# An antibody Fv against a Chloroflexota thioredoxin family protein

The target is a thioredoxin family protein from a Chloroflexota bacterium, possibly one domain of a longer chain.

Target sequence: MDIELLYFDGCPSWQHTLADLQALLAEAGRDDEVRLVKVDSMDAAERLRFLGSPTVRVDGRDVESGIPAEGYGMECRLYWVDGKPAGTPPREWLARAIAAG

Starting Fv: VH: EVQLVESGGGLVQPGGSLRLSCAASGFDLSTKVIHWVRQAPGKGLEWVAYIMSVLGVIDYADSVKGRFTISADTSKNTAYLQMNSLRAEDTAVYYCARRLERPSGGSSFIFAYWGQGTLVTVSS VL: DIQMTQSPSSLSASVGDRVTITCRASQDISNSLAWYQQKPGKAPKLLIYSASTLQSGVPSRFSGSGSGTDFTLTISSLQPEDFATYYCQQYYQPPATFGQGTKVEIK

This is the structural model for those sequences.
């Protein structure tokens, strides 16, 4: 299972997401490593289709469904959960993606 | 209509303090990245700081780190720049700016919306 | 930090002239370049981003070109309202940095 965590240093909430991913993998009895991908330029953001920090992909698919094909940039990503903004994917989305993998 | 209005500039002695305000209208300030950008007289532009208050994300230019504090009051839809330990080289027009936005996000450093600016003069 | 160097520092031109301003980055910034216009006592106004993409509401006489380290802003037929100072700015990587400006004056 290929787990990528893409991040921008200016938006530090990715550290919380890394902790969530590591905890979920441990709970599942798995030893998969989370591959950290630093996005440090706009060229990288466009090439990687980076919608903001953090972005999580499991086997190349974003953990959020229905993401757009544009709007890439080095920025903080908002996750809208029950009409409220958050800076990280909900743990539930991460768990679902790991279970499917 | 997106509008940004700066206030609070003035004359201050070296070592003094000032607080600048950036009043936003036409959008919810809390979910957007708000920047401060300054321009010394007869010189170019320098990025100073940004805040995204809903996420508690803040960053500063090295030249002001430890002396300036950016904050926001979402109930007033207003960002602030508290400037302490002011130096002569801090003399500038201070702009607040909002980046170009795209449907799912945007670039943090393309400045599409600007206020009119407020002048800060640090002089003995 | 990425340094941005504009050329020339100033130029004199007449209404109707074709004006060319150049901007050089200290490293490859791909197309992550914006151009701004600033009139005295006013805030900068975004003209172009992504090196060549015209911002909404900007007249078509403005165009941008270049990639990598060398970039050009062109005004095809200078108008009276175009006398201003022009700045380039990279957003390839933080911190955002600006050129020193090019003042376009009436001849």
């Amino acid at each position: 299972m290929d787990i990528e965590l893409l991040y921008f240093d200016g938006c530090p909430s990715w550290q919380h997401t890394l902790a969530d991913l590591q905890a979920l993998l441990a709970e599942a009895g798995r030893d998969d490593e989370v591959r950290l991908v630093k996005v440090d330029s706009m060229d990288a953001a466009e090439r990687l289709r980076f919608l903001g920090s953090p972005t999580v992909r499991v086997d190349g698919r974003d953990v959020e469904s229905g993401i757009p094909a544009e709007g890439y940039g080095m920025e903080c990503r908002l996750y809208w959960v029950d009409g409220k903004p958050a800076g990280t994917p909900p743990r539930e989305w991460l768990a679902r993606a790991i279970a499917a993998g | 209509e997106v509008q940004l209005v700066e206030s609070g500039g003035g004359l201050v002695q070296p070592g003094g303090s000032l607080r600048l305000s950036c009043a936003a209208s036409g959008f919810d300030l809390s979910t957007k990245v708000i920047h401060w950008v300054r321009q010394a007289p007869g010189k170019g532009l320098e990025w100073v700081a940004y805040i995204m208050s809903v996420l508690g994300v803040i960053d500063y230019a090295d030249s002001v780190k430890g002396r300036f504090t950016i904050s926001a009051d979402t109930s007033k839809n207003t960002a602030y720049l508290q400037m302490n330990s002011l130096r002569a080289e801090d003399t500038a027009v201070y702009y607040c700016a909002r980046r170009l936005e795209r449907p799912s996000g945007g670039s943090s450093f393309i400045f599409a919306y600007w206020g009119q600016g407020t002048l800060v003069t640090v002089s003995s | 930090d990425i340094q941005m160097t504009q050329s020339p520092s100033s130029l004199s031109a007449s209404v109707g002239d074709r004006v060319t301003i150049t901007c050089r980055a200290s490293q490859d910034i791909s197309n992550s370049l914006a151009w701004y216009q600033q009139k005295p006592g006013k805030a900068p106004k975004l003209l172009i981003y992504s090196a060549s993409t015209l911002q909404s509401g900007v007249p078509s006489r403005f165009s941008g070109s270049g990639s990598g380290t060398d970039f050009t802003l062109t005004i095809s037929s200078l108008q009276p309202e175009d006398f201003a100072t022009y700045y380039c700015q990279q957003y390839y990587q933080p911190p955002a940095t600006f050129g020193q400006g090019t003042k376009v004056e009436i001849k």

The site is mostly loops, spanning Phe8 to Pro12, Asp40 to Glu46 and Pro68 to Gly87. Residues prefixed H: or L: belong to the antibody's heavy or light chain, numbered sequentially along each, and bare names belong to the target. All structures and binding effects here are computed, not measured.

Initially, CDR-H2 lies against Pro12, Cys76, Leu78 and Pro85 to Gly87, while H:Arg99 pairs with Glu75. L:Ser32 and L:Tyr92 meet the stretch around Met42, and L:Pro94 rests on Phe8 and Met74.

## CDR-H1, CDR-H3 and CDR-L3

With H:V33P, predicted affinity rises. Neither valine nor proline makes steady contact with the target. Elsewhere, H:Ser104 settles against Glu70 and H:Arg99 loses its salt bridge to Glu75, so the effect is probably indirect, perhaps through loop shape. This variant becomes the working design.

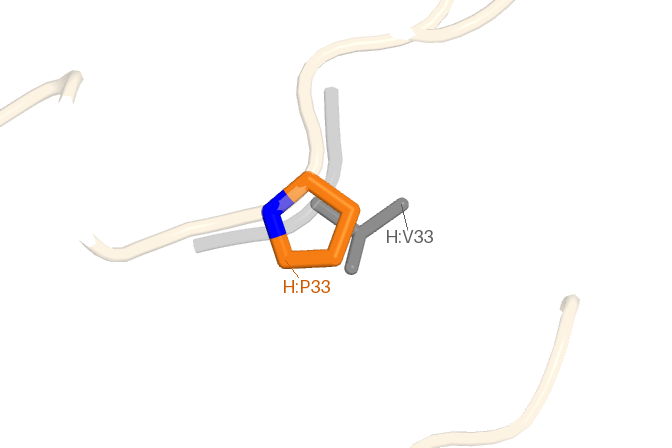
H:V33P, with no target residue near enough to draw; close-ups show old side chains in gray, new ones in orange and target residues in blue. In every panel, a dashed line is a polar contact in that particular model; only those that persist from model to model count as bonds in the text.

H:R99N + H:G106Y + H:S107K + L:P94F reduces predicted binding. H:Tyr106 packs against Met42, Tyr72 and Gly73, but the glycine's backbone hydrogen bond to Gly71 goes, as does H:Ser107's bond to Glu75. H:Asn99 makes no steady contact, and L:Phe94 trades Met74 for Gly10. The added packing may not repay the lost bonds.

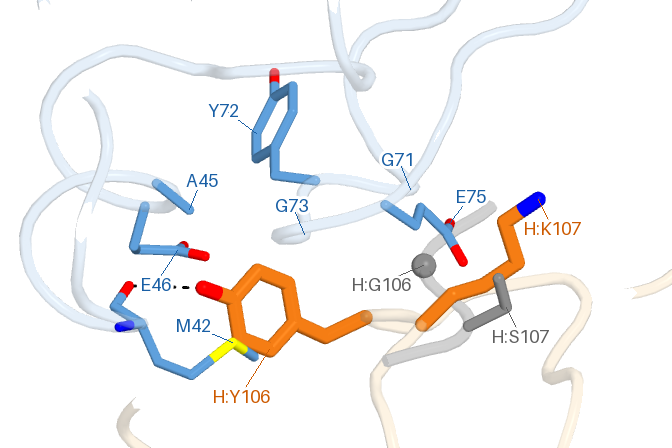
H:G106Y + H:S107K, with Met42, Glu46, Gly71 to Gly73 and Glu75.

Predicted affinity falls with H:T31F + H:G106D. H:Phe31 packs on Trp80 and Pro85, where threonine only grazed Leu78 and Trp80. However, H:Asp106 loses the Gly71 bond and brings a carboxylate near Glu75, a plausible source of repulsion.

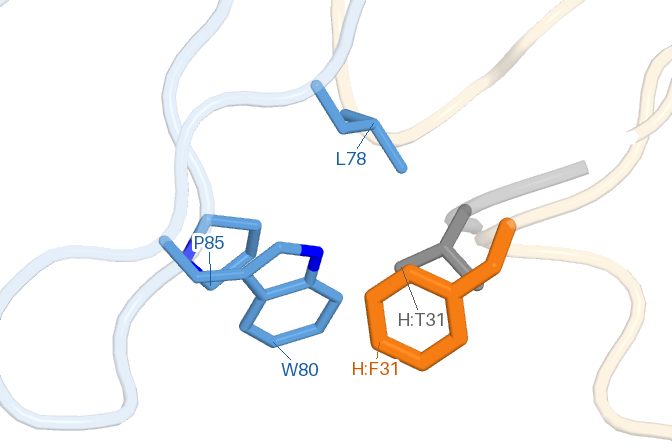
H:T31F, with Leu78, Trp80 and Pro85.

H:G106A + H:S108A + L:Y92L + L:P94R is predicted to be strongly deleterious. The complex cannot be placed reliably, so the new contacts are unknown. The replaced residues hydrogen-bonded to the backbone of Gly71, Met74 and Met42 and packed on Phe8, and no single swap can be blamed.

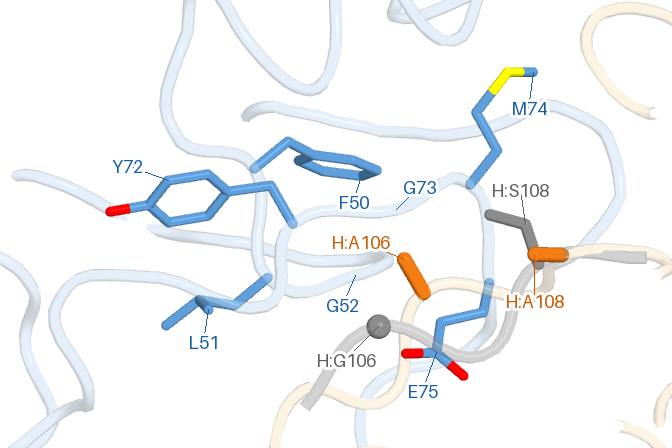
H:G106A + H:S108A laid onto the earlier pose, with Phe50 to Gly52 and Tyr72 to Glu75.

For L:Y92D alone, predicted affinity decreases. The backbone hydrogen bond to Met42 survives, but the ring's packing on Ser41 and Asp43 does not, although H:Arg99 regains Glu75. In this setting, an acid beside Asp43 seems a poor exchange for that packing.

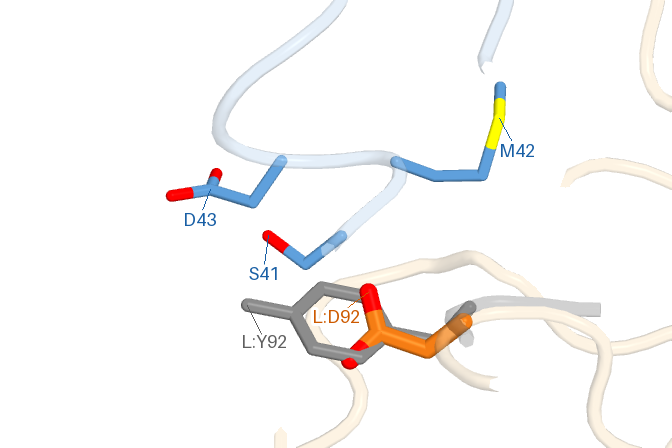
L:Y92D, with Ser41, Met42 and Asp43.

H:Y50F + H:S108G + L:S32A + L:Y92D sharply reduces predicted binding and leaves no dependable model of the complex. Beyond the swap just tested, it removes a light touch on Met42 and the hydroxyls of H:Tyr50 and H:Ser108, residues that bonded to the backbone of Gly10 and Met74.

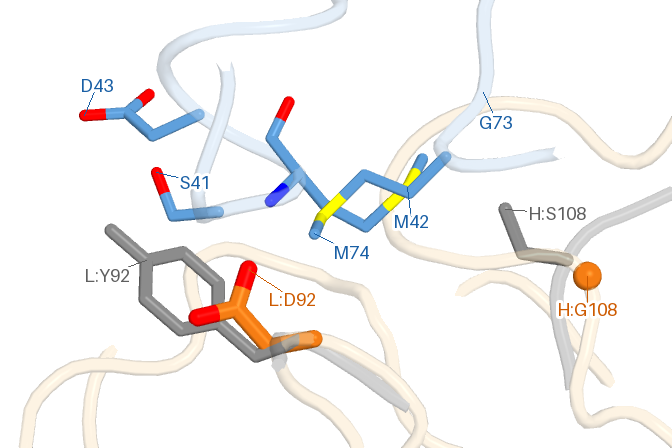
L:Y92D + H:S108G laid onto the earlier pose, with Ser41 to Asp43, Gly73 and Met74.

## Around Glu70, Cys76 and Trp80

H:S104N + L:P94W is predicted to be neutral. H:Asn104 keeps the packing on Glu70 but drops a backbone bond to Gly71, and L:Trp94 keeps Phe8 but leaves Met74. H:Phe109 picks up Met74 and H:Arg99 pairs with Glu75, which may balance the losses. The working design stands.

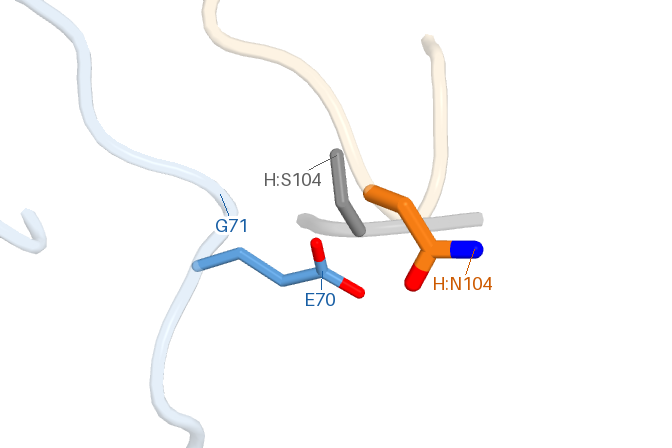
H:S104N, with Glu70 and Gly71.

Predicted affinity falls with H:T31S. Removing a methyl group ends the faint contact with Leu78 and Trp80. That contact may matter more than it appears to, or threonine's branching may help shape the loop.

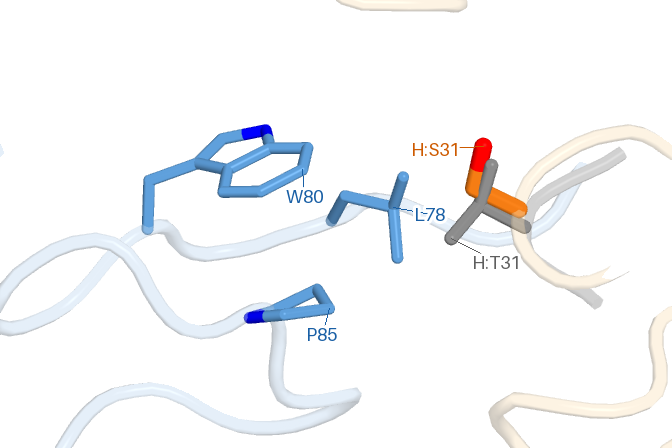
H:T31S, with Leu78, Trp80 and Pro85.

H:S107Y leaves predicted binding essentially unchanged and is not kept. Serine's hydrogen bond to Glu75 gives way to glancing contacts with Met42, Glu46, Tyr72, Gly73 and Glu75. H:Arg99 pairs with Glu75 and H:Ser104 reaches Pro68, possibly compensating.

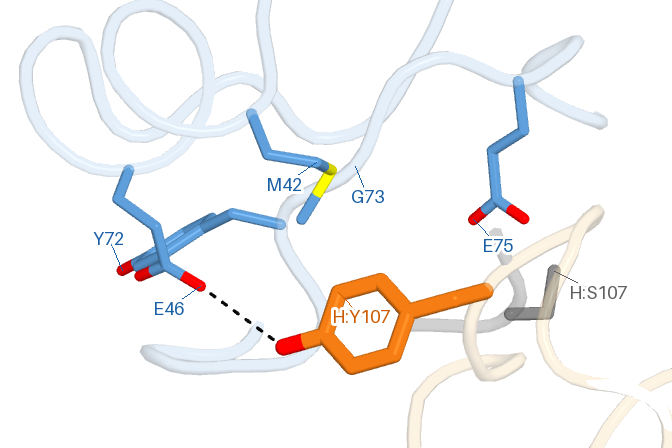
H:S107Y, with Met42, Glu46, Tyr72, Gly73 and Glu75.

With H:V57F + L:P94L, predicted affinity falls steeply, and no trustworthy pose emerges. H:Val57 sat against Cys76, and L:Pro94 against Phe8 and Met74. Since a tryptophan at L:94 was accommodated, crowding by H:Phe57 is a reasonable suspicion, though untested alone.

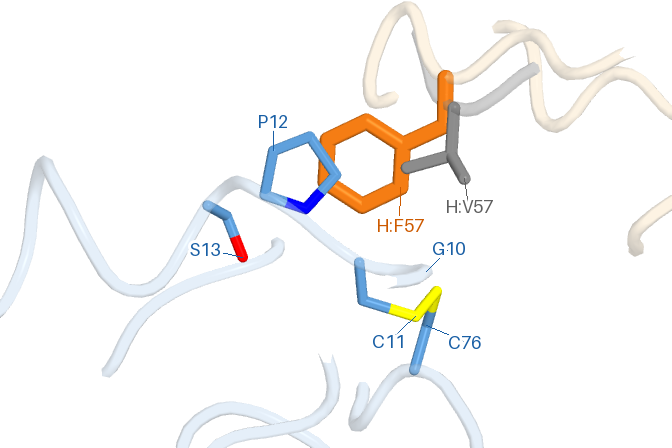
H:V57F, with Gly10 to Ser13 and Cys76.

## The light chain and the Asp40 to Glu46 stretch

L:N31K + L:S32F improves predicted binding. Where asparagine had no steady partner, L:Lys31 forms a salt bridge with Glu46. Where serine only brushed Met42, L:Phe32 packs against Met42, Asp43 and Glu46. A cation and a ring plausibly suit this mix of acids and exposed methionine, and both enter the working design.

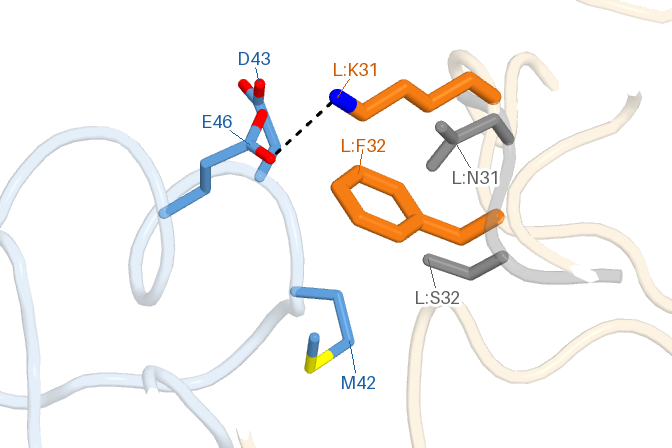
L:N31K + L:S32F, with Met42, Asp43 and Glu46.

Predicted affinity decreases with H:T31D + H:S104H + L:K31N + L:Y92F. The Glu46 salt bridge disappears, as does the light contact from H:31, and these are the likeliest costs. H:His104 gains a hydrogen bond to Glu70, while L:Phe92 preserves the tyrosine's contacts.

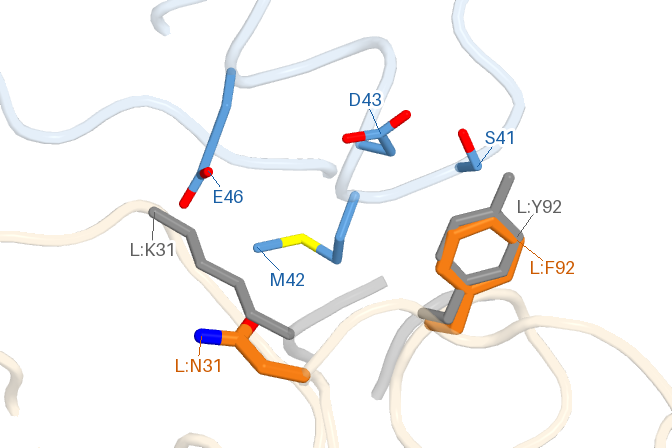
L:Y92F + L:K31N, with Ser41 to Asp43 and Glu46.

H:G106S is predicted to be neutral and is set aside. By now the glycine only skims Gly71, Tyr72 and Glu75, so there seems little to lose. The serine makes no steady contact, and H:Ser108 comes off Met42.

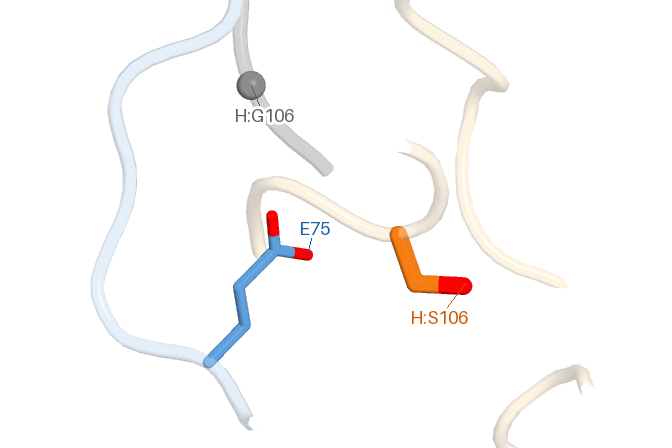
H:G106S, with the old binder laid onto the new pose and Glu75 drawn.

With L:F32A + L:A51T, predicted binding is reduced. L:Ala32 still reaches Met42 but not Asp43 or Glu46, and neither residue at L:51 steadily meets the target. L:Lys31 also loses its salt bridge, suggesting that the ring helps hold that pair together.

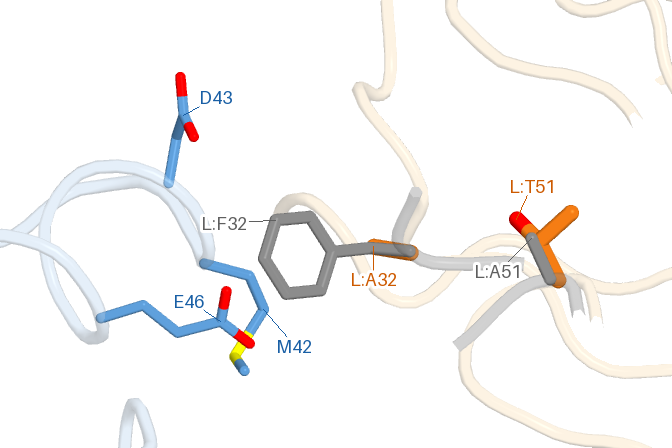
L:F32A + L:A51T, with Met42, Asp43 and Glu46.

Predicted affinity increases with H:S104G + H:F109W + L:Y92D + L:Q93R, the new working design. Where glutamine made only slight contact, L:Arg93 forms a salt bridge with Asp40, bonds to its backbone and packs on Ser41. L:Asp92 gives up the ring's packing but adds hydrogen bonds to the backbone of Met42 and Asp43, and L:Ser30 moves against Asp43. H:Gly104 leaves Glu70 and just reaches Pro68, while H:Trp109 grazes Met74 as phenylalanine did.

L:Y92D alone was predicted to be deleterious, so context evidently matters. The neighbouring arginine and the earlier lysine may offset its charge, but the four swaps cannot be credited separately.

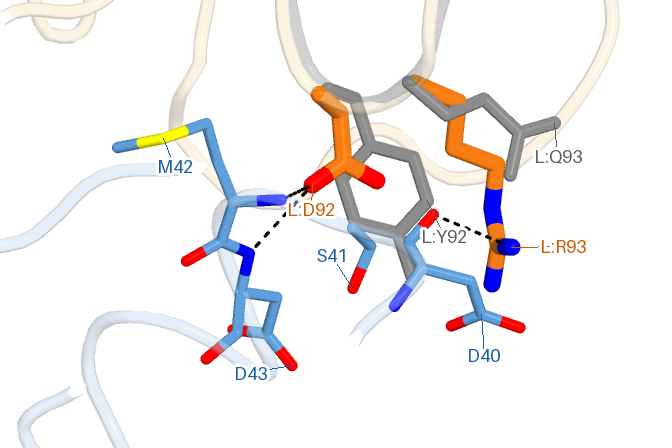
L:Y92D + L:Q93R, with Asp40 to Asp43.

## CDR-H2, CDR-L1 and CDR-H3

H:Y50F + H:L55Y + H:V57A + L:S30R greatly reduces predicted binding. H:Tyr55 adds backbone hydrogen bonds along Cys76 to Leu78, and L:Arg30 replaces a hydrogen bond to Asp43 with salt bridges to Asp43 and Glu46. Against that, H:Ala57 loosens the packing on Cys76, and H:Phe50 loses an already faint touch on Phe8. These contacts do not explain so large a drop.

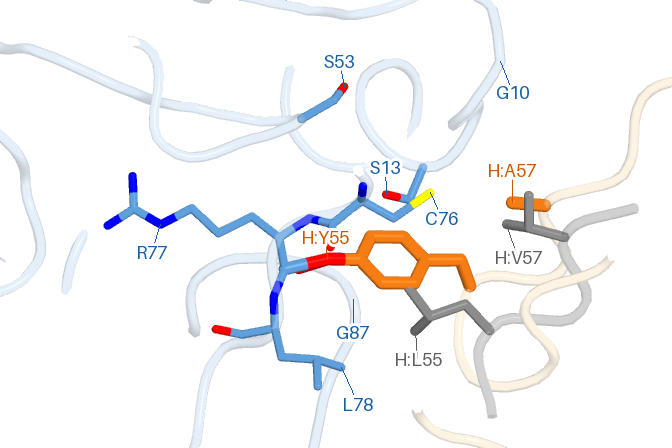
H:L55Y + H:V57A, with Gly10, Ser13, Ser53, Cys76 to Leu78 and Gly87.

For H:G104S + L:S30K + L:K31N + L:F32S, predicted affinity falls sharply. L:Asn31 loses Glu46, L:Ser32 hardly reaches Met42, and L:Lys30 packs on Asp43 without serine's hydrogen bond. L:Arg93 also releases Asp40, while H:Ser104 merely brushes Glu70. The light chain's hold on the acidic stretch seems to weaken as a unit.

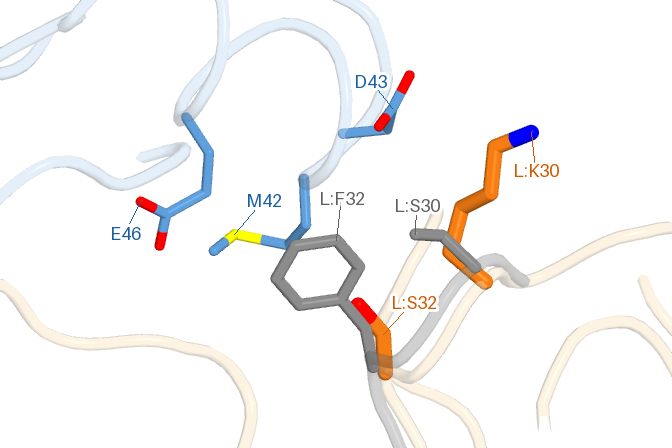
L:F32S + L:S30K, with Met42, Asp43 and Glu46.

On this newer background, H:G106S leaves predicted binding about the same and is not adopted. The serine packs on Tyr72 where glycine skimmed Gly71 and Glu75, apparently an even trade.

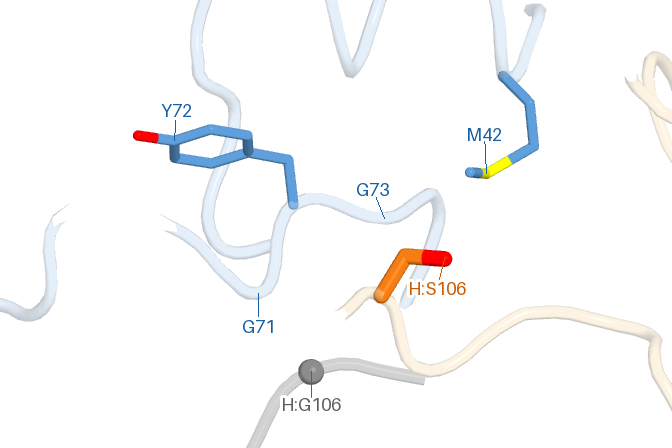
H:G106S, with the old binder laid onto the new pose and Met42 and Gly71 to Gly73 drawn.

## What the target wants

The best design carries H:V33P + H:S104G + H:F109W + L:N31K + L:S32F + L:Y92D + L:Q93R. Its predicted binding is greatly improved over the start, and its interface is modelled with confidence.

Final Fv: VH: EVQLVESGGGLVQPGGSLRLSCAASGFDLSTKPIHWVRQAPGKGLEWVAYIMSVLGVIDYADSVKGRFTISADTSKNTAYLQMNSLRAEDTAVYYCARRLERPGGGSSWIFAYWGQGTLVTVSS VL: DIQMTQSPSSLSASVGDRVTITCRASQDISKFLAWYQQKPGKAPKLLIYSASTLQSGVPSRFSGSGSGTDFTLTISSLQPEDFATYYCQQYDRPPATFGQGTKVEIK

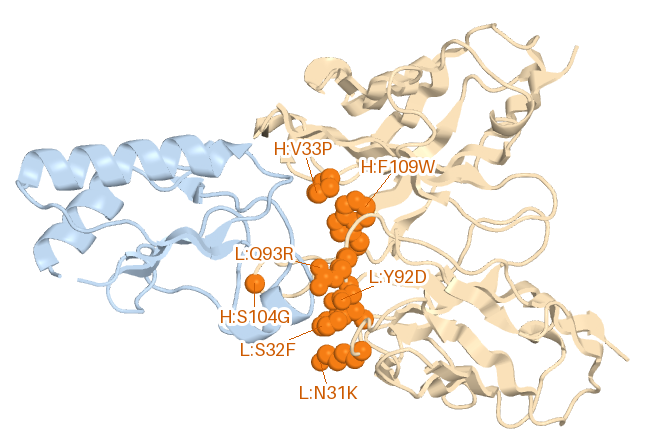
The final complex, with the target in pale blue, the binder in pale orange and side chains that differ from the start as orange spheres.

The predictions favor a light chain that complements the acidic stretch: cations at L:31 and L:93 for Glu46 and Asp40, an aromatic ring at L:32 over Met42, and serine at L:30 bonding to Asp43. L:92 holds the Met42 backbone, with aspartate favored only in the variant that also brings L:Arg93. L:Pro94 covers Phe8 and Met74.

On the heavy chain, they favor keeping the aliphatic H:Met52, H:Val54, H:Leu55 and H:Val57 against Cys76, Leu78 and Pro85. H:Ser107 bonds to Glu75, though tyrosine is tolerated, and H:Ser108 rests on Met42. Proline is preferred at H:33 and threonine at H:31, while glycine or serine suits H:106.

They disfavor stripping the L:31 charge or the L:32 ring, and introducing L:Asp92 on its own. Variants that resize H:Val57 or remove the H:Tyr50 or H:Ser108 hydroxyl all show much lower predicted affinity, although those swaps never come alone.